Q: A loop histidine, the residue on which HPr proteins carry their phosphoryl group, is the landmark of this site. The target is an HPr family phosphocarrier protein from Lachnospiraceae: MERFYHKIQSGVGLHARPASMLVQQTQKYDSRISIEYGSKFVNAKSIMSVFSLAAGQGAEICIVIEGNDEKKAAEELKEFCHKNI

The starting design is a minibinder of 94 residues: SDEEIMEELLEAYREEAEKGASLDRKLLAVFKKFEEKAKSPESKRRVVELFLKKVEEEFPESEEKRMLKEILRLVLKRWEKKVEEERRRREERQ

Folding the sequences together gives this model.
Amino acid sequence: MERFYHKIQSGVGLHARPASMLVQQTQKYDSRISIEYGSKFVNAKSIMSVFSLAAGQGAEICIVIEGNDEKKAAEELKEFCHKNI
Amino acid sequence: SDEEIMEELLEAYREEAEKGASLDRKLLAVFKKFEEKAKSPESKRRVVELFLKKVEEEFPESEEKRMLKEILRLVLKRWEKKVEEERRRREERQ
């Protein structure tokens, strides 16, 4: 199991475009990938679920990764989030 | 029917558009109706497929149309996988 935190930099939060980009990235990996935010815990490969988080600018989310490729996924998702959301 | 459900999604989308809502709010309304009405993985796949076709054929070219198509393709891909997984499970039991 891998975990990392990311603080949303987008001025309007995790809206349709950043959410779509994140979901496209997460779908590249075989591991189960989830997002924790507050009391919410959602599937990061489902655009509908990610969108429902309503994470605003400055929100700190936790990405949780579990699977055969979890280390690769965590490493690449950290870089992706840093550059894009 | 799945076609009737698709028309309800389109109505939900357009209803929010009449209020001047952002793409985000229009999508939330569509997703809420989708979860309420489409029950089986096959129905969910079919409904999204129909809605995507409607968007492709009838929506004016715009950045919003492009984003909507991209998002609906992600939803469709998800439900195509779910339908395929269920097909495999049924074959394994036979």
């Amino acid at each position: 199991m891998e975990r990392f935190y990311h603080k949303i930099q987008s001025g309007v939060g995790l809206h349709a475009r950043p959410a779509s980009m994140l979901v496209q990235q997460t779908q590249k990996y075989d591991s189960r990938i989830s997002i924790e935010y507050g009391s919410k815990f959602v599937n990061a490969k489902s655009i509908m679920s990610v969108f429902s988080l309503a994470a605003g600018q400055g929100a700190e989310i936790c990405i949780v990764i579990e699977g055969n490729d979890e280390k690769k996924a965590a490493e690449e998702l950290k870089e992706f989030c840093h550059k894009n959301i | 029917s799945d076609e009737e459900i698709m028309e309800e999604l389109l109505e939900a989308y357009r209803e929010e558009a009449e209020k001047g809502a952002s793409l985000d709010r229009k999508l939330l309304a569509v997703f809420k109706k989708f979860e309420e009405k489409a029950k089986s993985p096959e129905s969910k796949r079919r409904v999204v497929e129909l809605f995507l076709k409607k968007v492709e054929e009838e929506f004016p070219e715009s950045e919003e149309k492009r984003m909507l198509k991209e998002i609906l393709r992600l939803v469709l891909k998800r439900w195509e996988k779910k339908v395929e997984e269920e097909r495999r499970r049924r074959e394994e039991r036979q």

What can be said about this pair?

A: Every structure and binding outcome here comes from computation, with nothing measured. The starting design has no reliable placement on the target. Each step makes one or more swaps in the template, meaning the best binder so far.

Q: What does isoleucine 71 to threonine do, in the binder's fourth helix?

A: Predicted affinity falls. The side chain becomes smaller and more polar, but neither version docks reliably, so contacts cannot explain the loss.

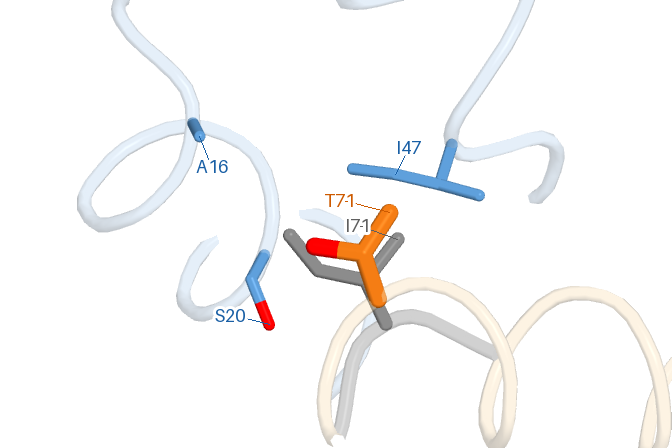
Isoleucine 71 to threonine, with the old side chain gray, the new one orange, and target Ala16, Ser20 and Ile47 blue. Only one of the repeated predictions is pictured each time, with dashes for its possible hydrogen bonds; the text counts only contacts that most of the models share.

Q: And phenylalanine 34 to methionine, in the second helix, with leucine 74 to alanine, in the fourth?

A: The pair is expected to reduce affinity. Both remove hydrophobic bulk, but placement stays uncertain and neither can be singled out.

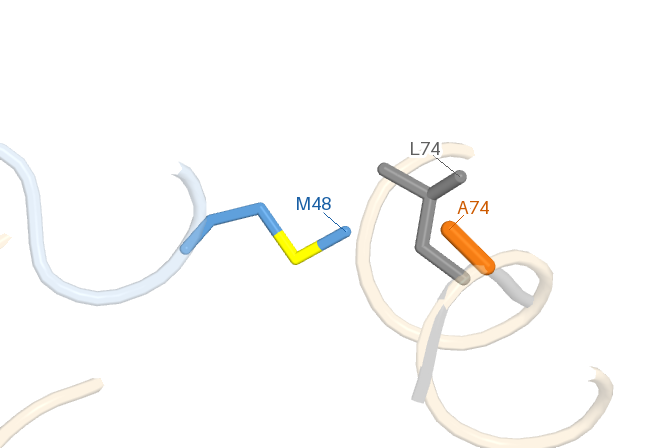
Leucine 74 to alanine with target Met48, the old binder overlaid on the new pose.

Q: What about phenylalanine 31 to lysine with arginine 78 to tyrosine, on those same two helices?

A: Predicted affinity holds about level. There is still no trustworthy interface, and the template stays.

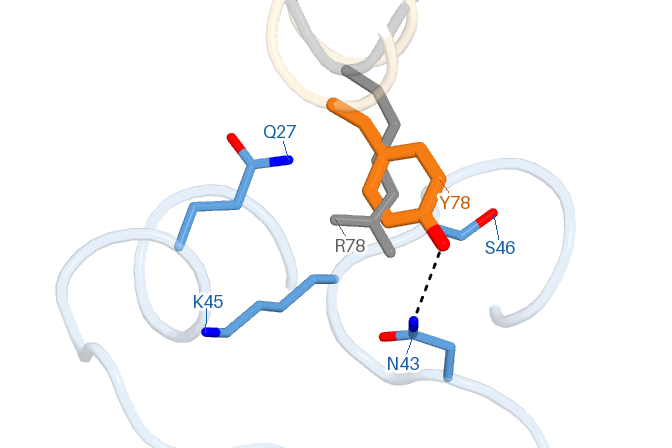
Arginine 78 to tyrosine with target Gln27, Asn43, Lys45 and Ser46.

Q: Glutamate 70 to serine with leucine 74 to tyrosine?

A: Predicted affinity falls. The fourth helix loses a charge and gains a ring, with no dependable pose to show which matters.

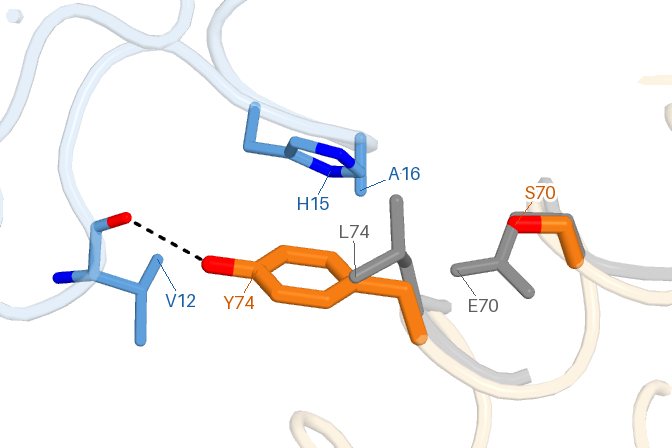
Glutamate 70 to serine and leucine 74 to tyrosine with target Val12, His15 and Ala16, the old binder overlaid on the new pose.

Q: How does phenylalanine 31 to methionine fare?

A: It is expected to reduce affinity. A flexible chain replaces a rigid ring, but the docking is too uncertain to supply a reason.

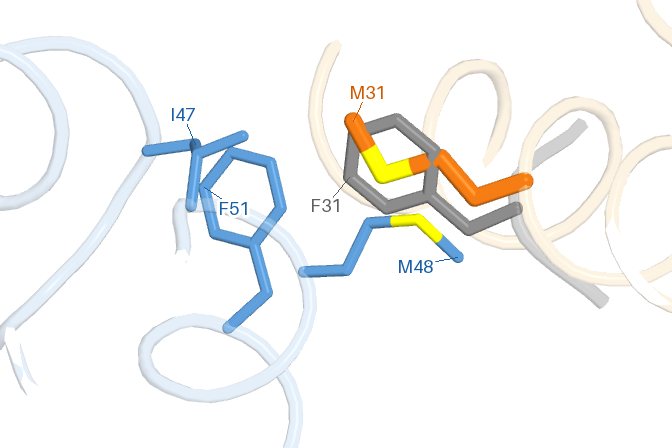
Phenylalanine 31 to methionine with target Ile47, Met48 and Phe51.

Q: And phenylalanine 34 to isoleucine?

A: Predicted affinity is essentially unchanged. The position stays hydrophobic, the placement stays unresolved, and the starting design remains the template.

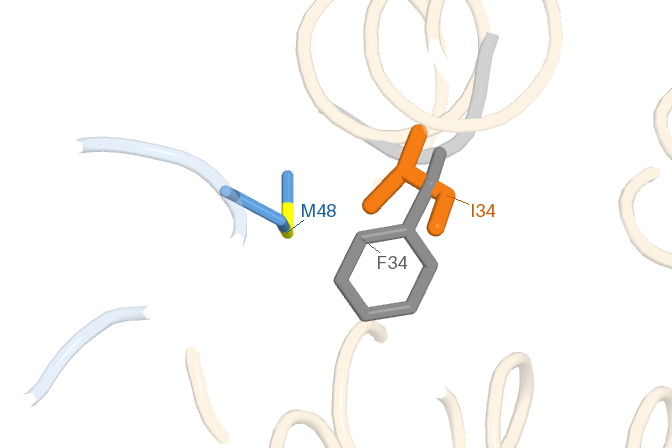
Phenylalanine 34 to isoleucine with target Met48.

Q: What happens with leucine 28 to arginine, in the second helix?

A: Predicted affinity rises sharply, and this becomes the template. The binder now has a credible pose, with its Arg28 lying against target Phe51 and hydrogen bonding to that residue's backbone. Arginine offers both a long nonpolar stem and a hydrogen-bonding tip, which may help fix one orientation where leucine cannot.

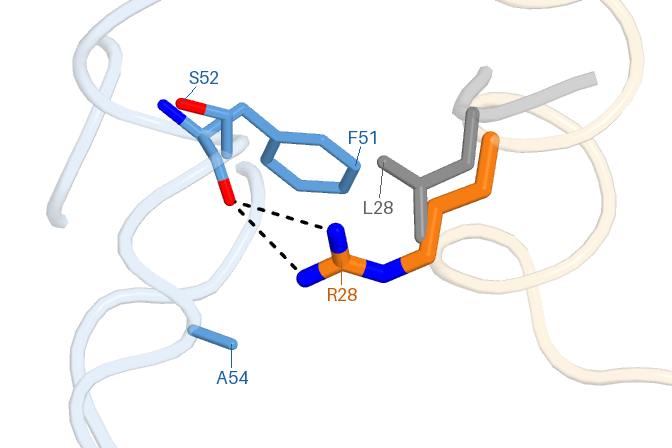
Leucine 28 to arginine with target Phe51, Ser52 and Ala54.

Q: What does isoleucine 71 to threonine do on this template?

A: Predicted affinity falls steeply. Binder Ile71 rests on target Ala16, whereas threonine only grazes target Ile47. Binder Glu70 also loses its hydrogen bond to target Ser20, and binder Arg78 leaves target Ser46, suggesting that isoleucine helps seat the whole helix.

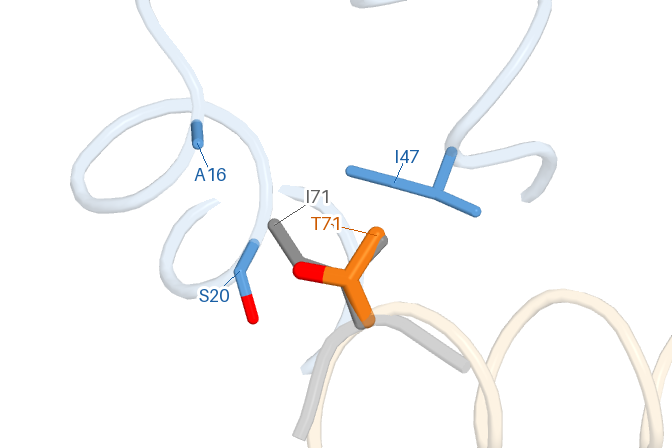
Isoleucine 71 to threonine with target Ala16, Ser20 and Ile47.

Q: And glutamate 35 to aspartate, in the second helix, with isoleucine 71 to leucine?

A: Together they are expected to reduce affinity. The shorter aspartate hardly reaches target Met48, which glutamate lies against, and position 71 shifts from target Ala16 to Ile47. Either swap could be responsible.

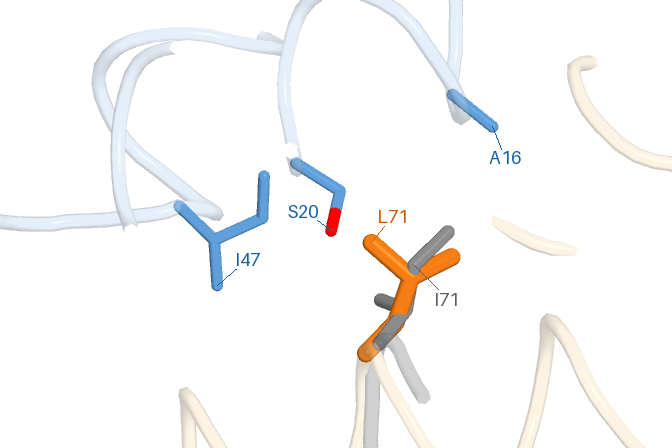
Isoleucine 71 to leucine with target Ala16, Ser20 and Ile47.

Q: What about aspartate 24 to isoleucine, in the second helix?

A: There is a large fall in predicted affinity. Binder Asp24 sits against target His15 and Phe51, and with isoleucine the binder loses its reliable placement. A small polar group probably suits the histidine better than a branched hydrocarbon does.

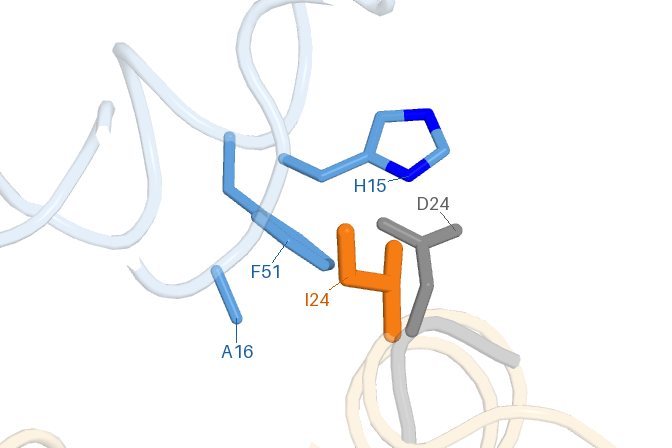
Aspartate 24 to isoleucine with target His15, Ala16 and Phe51, the variant overlaid on the earlier pose.

Q: Leucine 27 to alanine, one turn along?

A: This is expected to reduce affinity greatly. Alanine touches target Phe51 as leucine does, but binder Asp24 and Arg28 stop packing there, and binder Ile71 moves from target Ala16 to Ile47 and Phe51. Leucine's bulk seems to hold its neighbours in register.

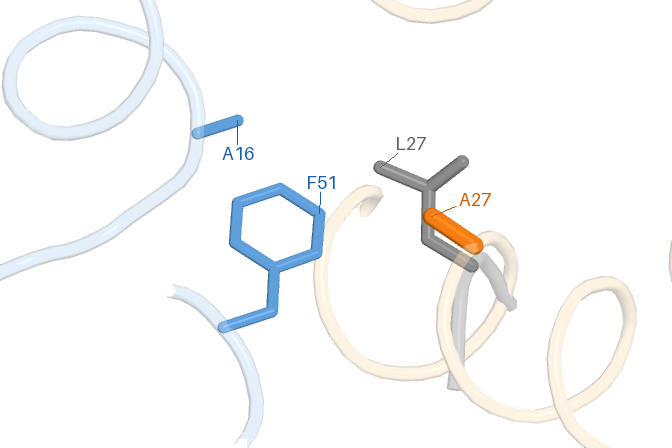
Leucine 27 to alanine with target Ala16 and Phe51.

Q: What follows from phenylalanine 31 to leucine?

A: Predicted affinity falls a long way. Binder Phe31 spans target Met48 and Phe51, while leucine keeps only Met48, and the hydrogen bond from binder Glu70 to target Ser20 disappears. In this setting, leucine appears too short to bridge the hydrophobic patch.

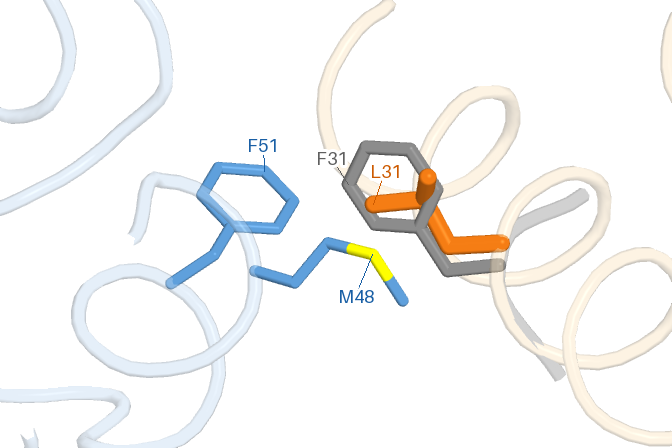
Phenylalanine 31 to leucine with target Met48 and Phe51.

Q: And leucine 74 to histidine?

A: Predicted affinity falls heavily. Binder Leu74 nestles among target Ser20, Val23, Gln24 and Ile47, and with histidine no dependable pose remains. A flat, polar ring likely fits poorly against the valine and isoleucine.

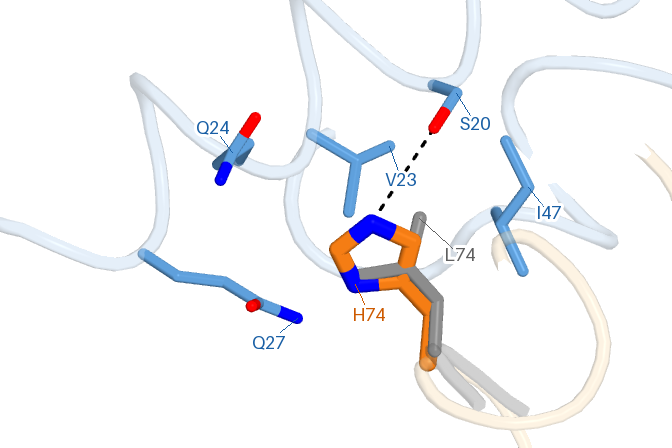
Leucine 74 to histidine with target Ser20, Val23, Gln24, Gln27 and Ile47.

Q: How about methionine 67 to tyrosine, in the fourth helix?

A: The swap is expected to reduce affinity. Both side chains lean on target Arg17, but binder Lys77 loses its hydrogen bond to target Gln27. The stiffer ring may nudge the helix.

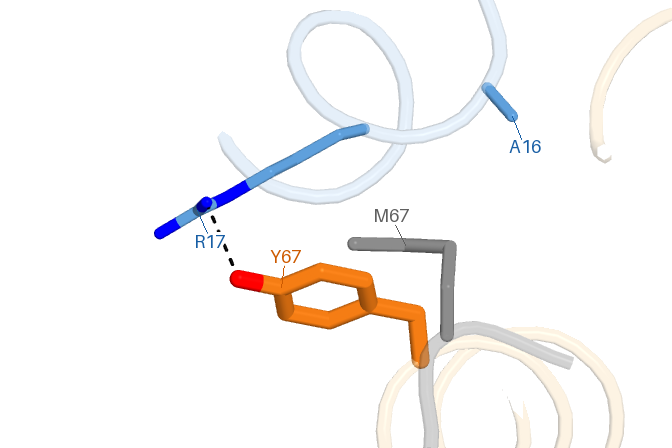
Methionine 67 to tyrosine with target Ala16 and Arg17.

Q: Arginine 28 to methionine with leucine 74 to asparagine?

A: Predicted affinity falls sharply, and the docking becomes uncertain. Methionine cannot make arginine's hydrogen bond to the backbone of target Phe51, and asparagine brings a polar amide where leucine meets target Val23 and Ile47. This step cannot separate the two effects.

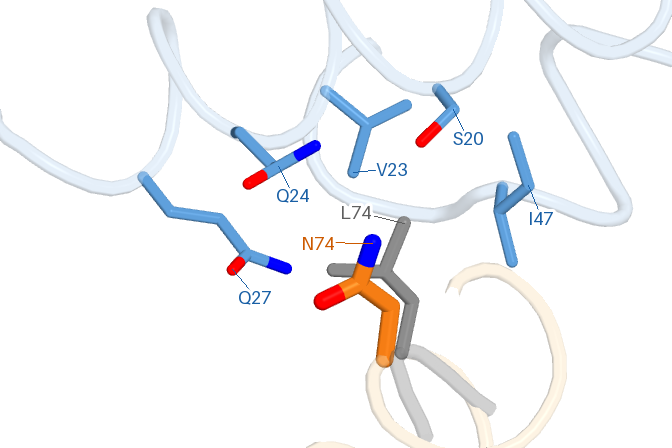
Leucine 74 to asparagine with target Ser20, Val23, Gln24 and Ile47, the variant overlaid on the earlier pose.

Q: What does arginine 78 to aspartate do?

A: It is expected to enhance affinity, and it joins Arg28 in the template. Arginine lies against target Ser46, which aspartate only brushes, but binder Val75 gains contact with target Ile47. The shorter side chain may let the helix settle closer, and its negative charge may suit nearby target Lys45.

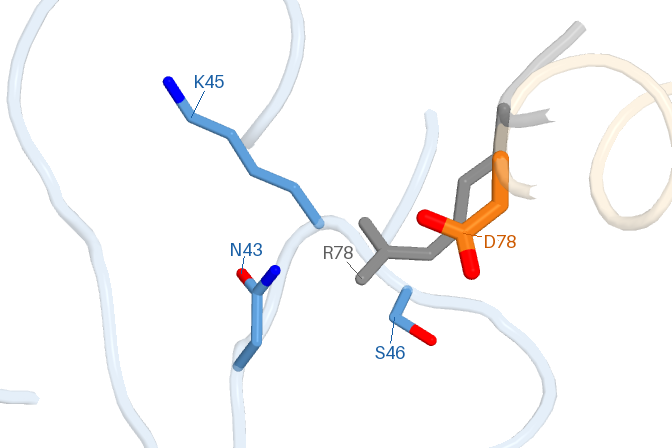
Arginine 78 to aspartate with target Asn43, Lys45 and Ser46.

Q: And phenylalanine 31 to leucine with tryptophan 79 to phenylalanine, the latter in the fourth helix?

A: Predicted affinity rises, and both swaps are kept. Binder Phe79 presses on target Met48, which tryptophan only skims, and Leu31 here retains phenylalanine's contacts with target Met48 and Phe51. Binder Asp24 and Leu27 leave target Phe51, with Asp24 meeting target Val12 and hydrogen bonding to His15, which Leu27 now touches too. Binder Arg28 loses its backbone hydrogen bond. Since leucine alone fares badly earlier, its fit probably depends on Phe79, Asp78 or both.

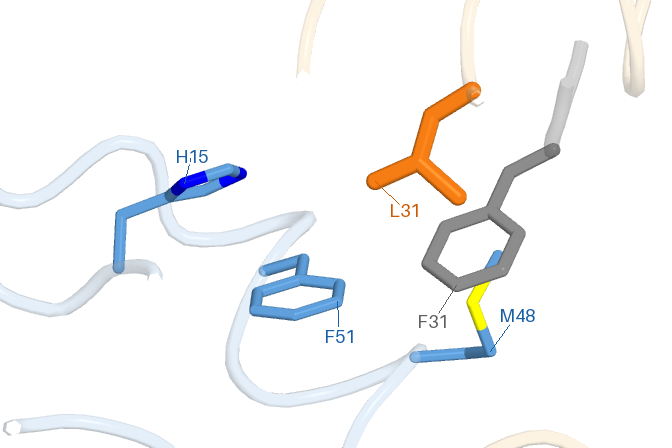
Phenylalanine 31 to leucine with target His15, Met48 and Phe51.

Q: What does isoleucine 71 to threonine do in this setting?

A: Predicted affinity falls, so the template stays. Isoleucine contacts target Ala16 and Phe51, while threonine scarcely reaches target Ser20 and Phe51. Binder Leu27 also loses target His15, and binder Leu31 loses target Met48, so hydrophobic bulk here seems to support the second helix as well.

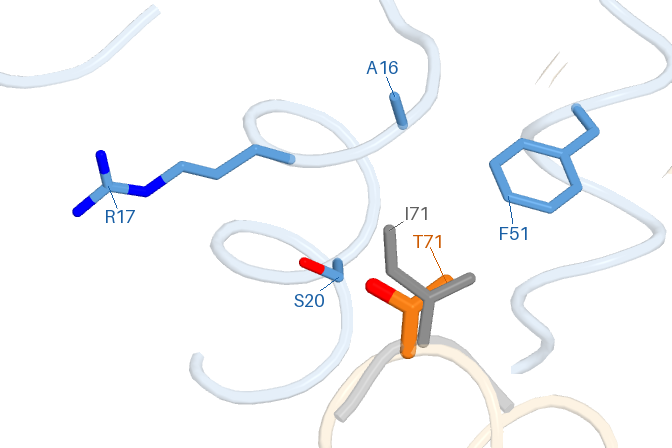
Isoleucine 71 to threonine with target Ala16, Arg17, Ser20 and Phe51.

Q: Which design comes out best overall?

A: The one carrying Arg28, Leu31, Asp78 and Phe79, with predicted affinity far above the start: SDEEIMEELLEAYREEAEKGASLDRKLRAVLKKFEEKAKSPESKRRVVELFLKKVEEEFPESEEKRMLKEILRLVLKDFEKKVEEERRRREERQ

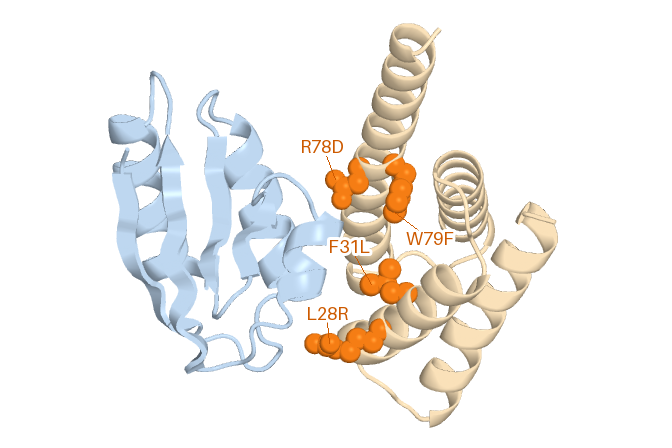
The whole final complex, target pale blue and binder pale orange, with side chains that differ from the start as orange spheres.

Q: So what does this target want from a binder?

A: The predictions favor a hydrophobic centre spread over two helices. Binder Leu74 sits among target Ser20, Val23, Gln24 and Ile47, and binder Ile71 covers target Ala16 and Phe51. Binder Leu31, Val75 and Phe79 gather around target Met48, while flexible binder Met67 rests on target Arg17.

Around that centre, they favor polar partners: binder Asp24 hydrogen bonds to target His15, and binder Lys77 to target Gln27. In the final model, binder Asp78 bonds to target Ser46 and the backbone of Ile47 and Met48. Binder Arg28, which first brings a credible pose, ends up against target His15 alongside binder Leu27. Binder Arg66 lies near the like-charged target Arg17, a possible liability that no step tests.

The predictions argue against polar side chains at binder positions 71 and 74, isoleucine at 24, alanine at 27 and tyrosine at 67. They also disfavor shrinking position 31 on its own, as leucine there is favored only in the company of Asp78 and Phe79.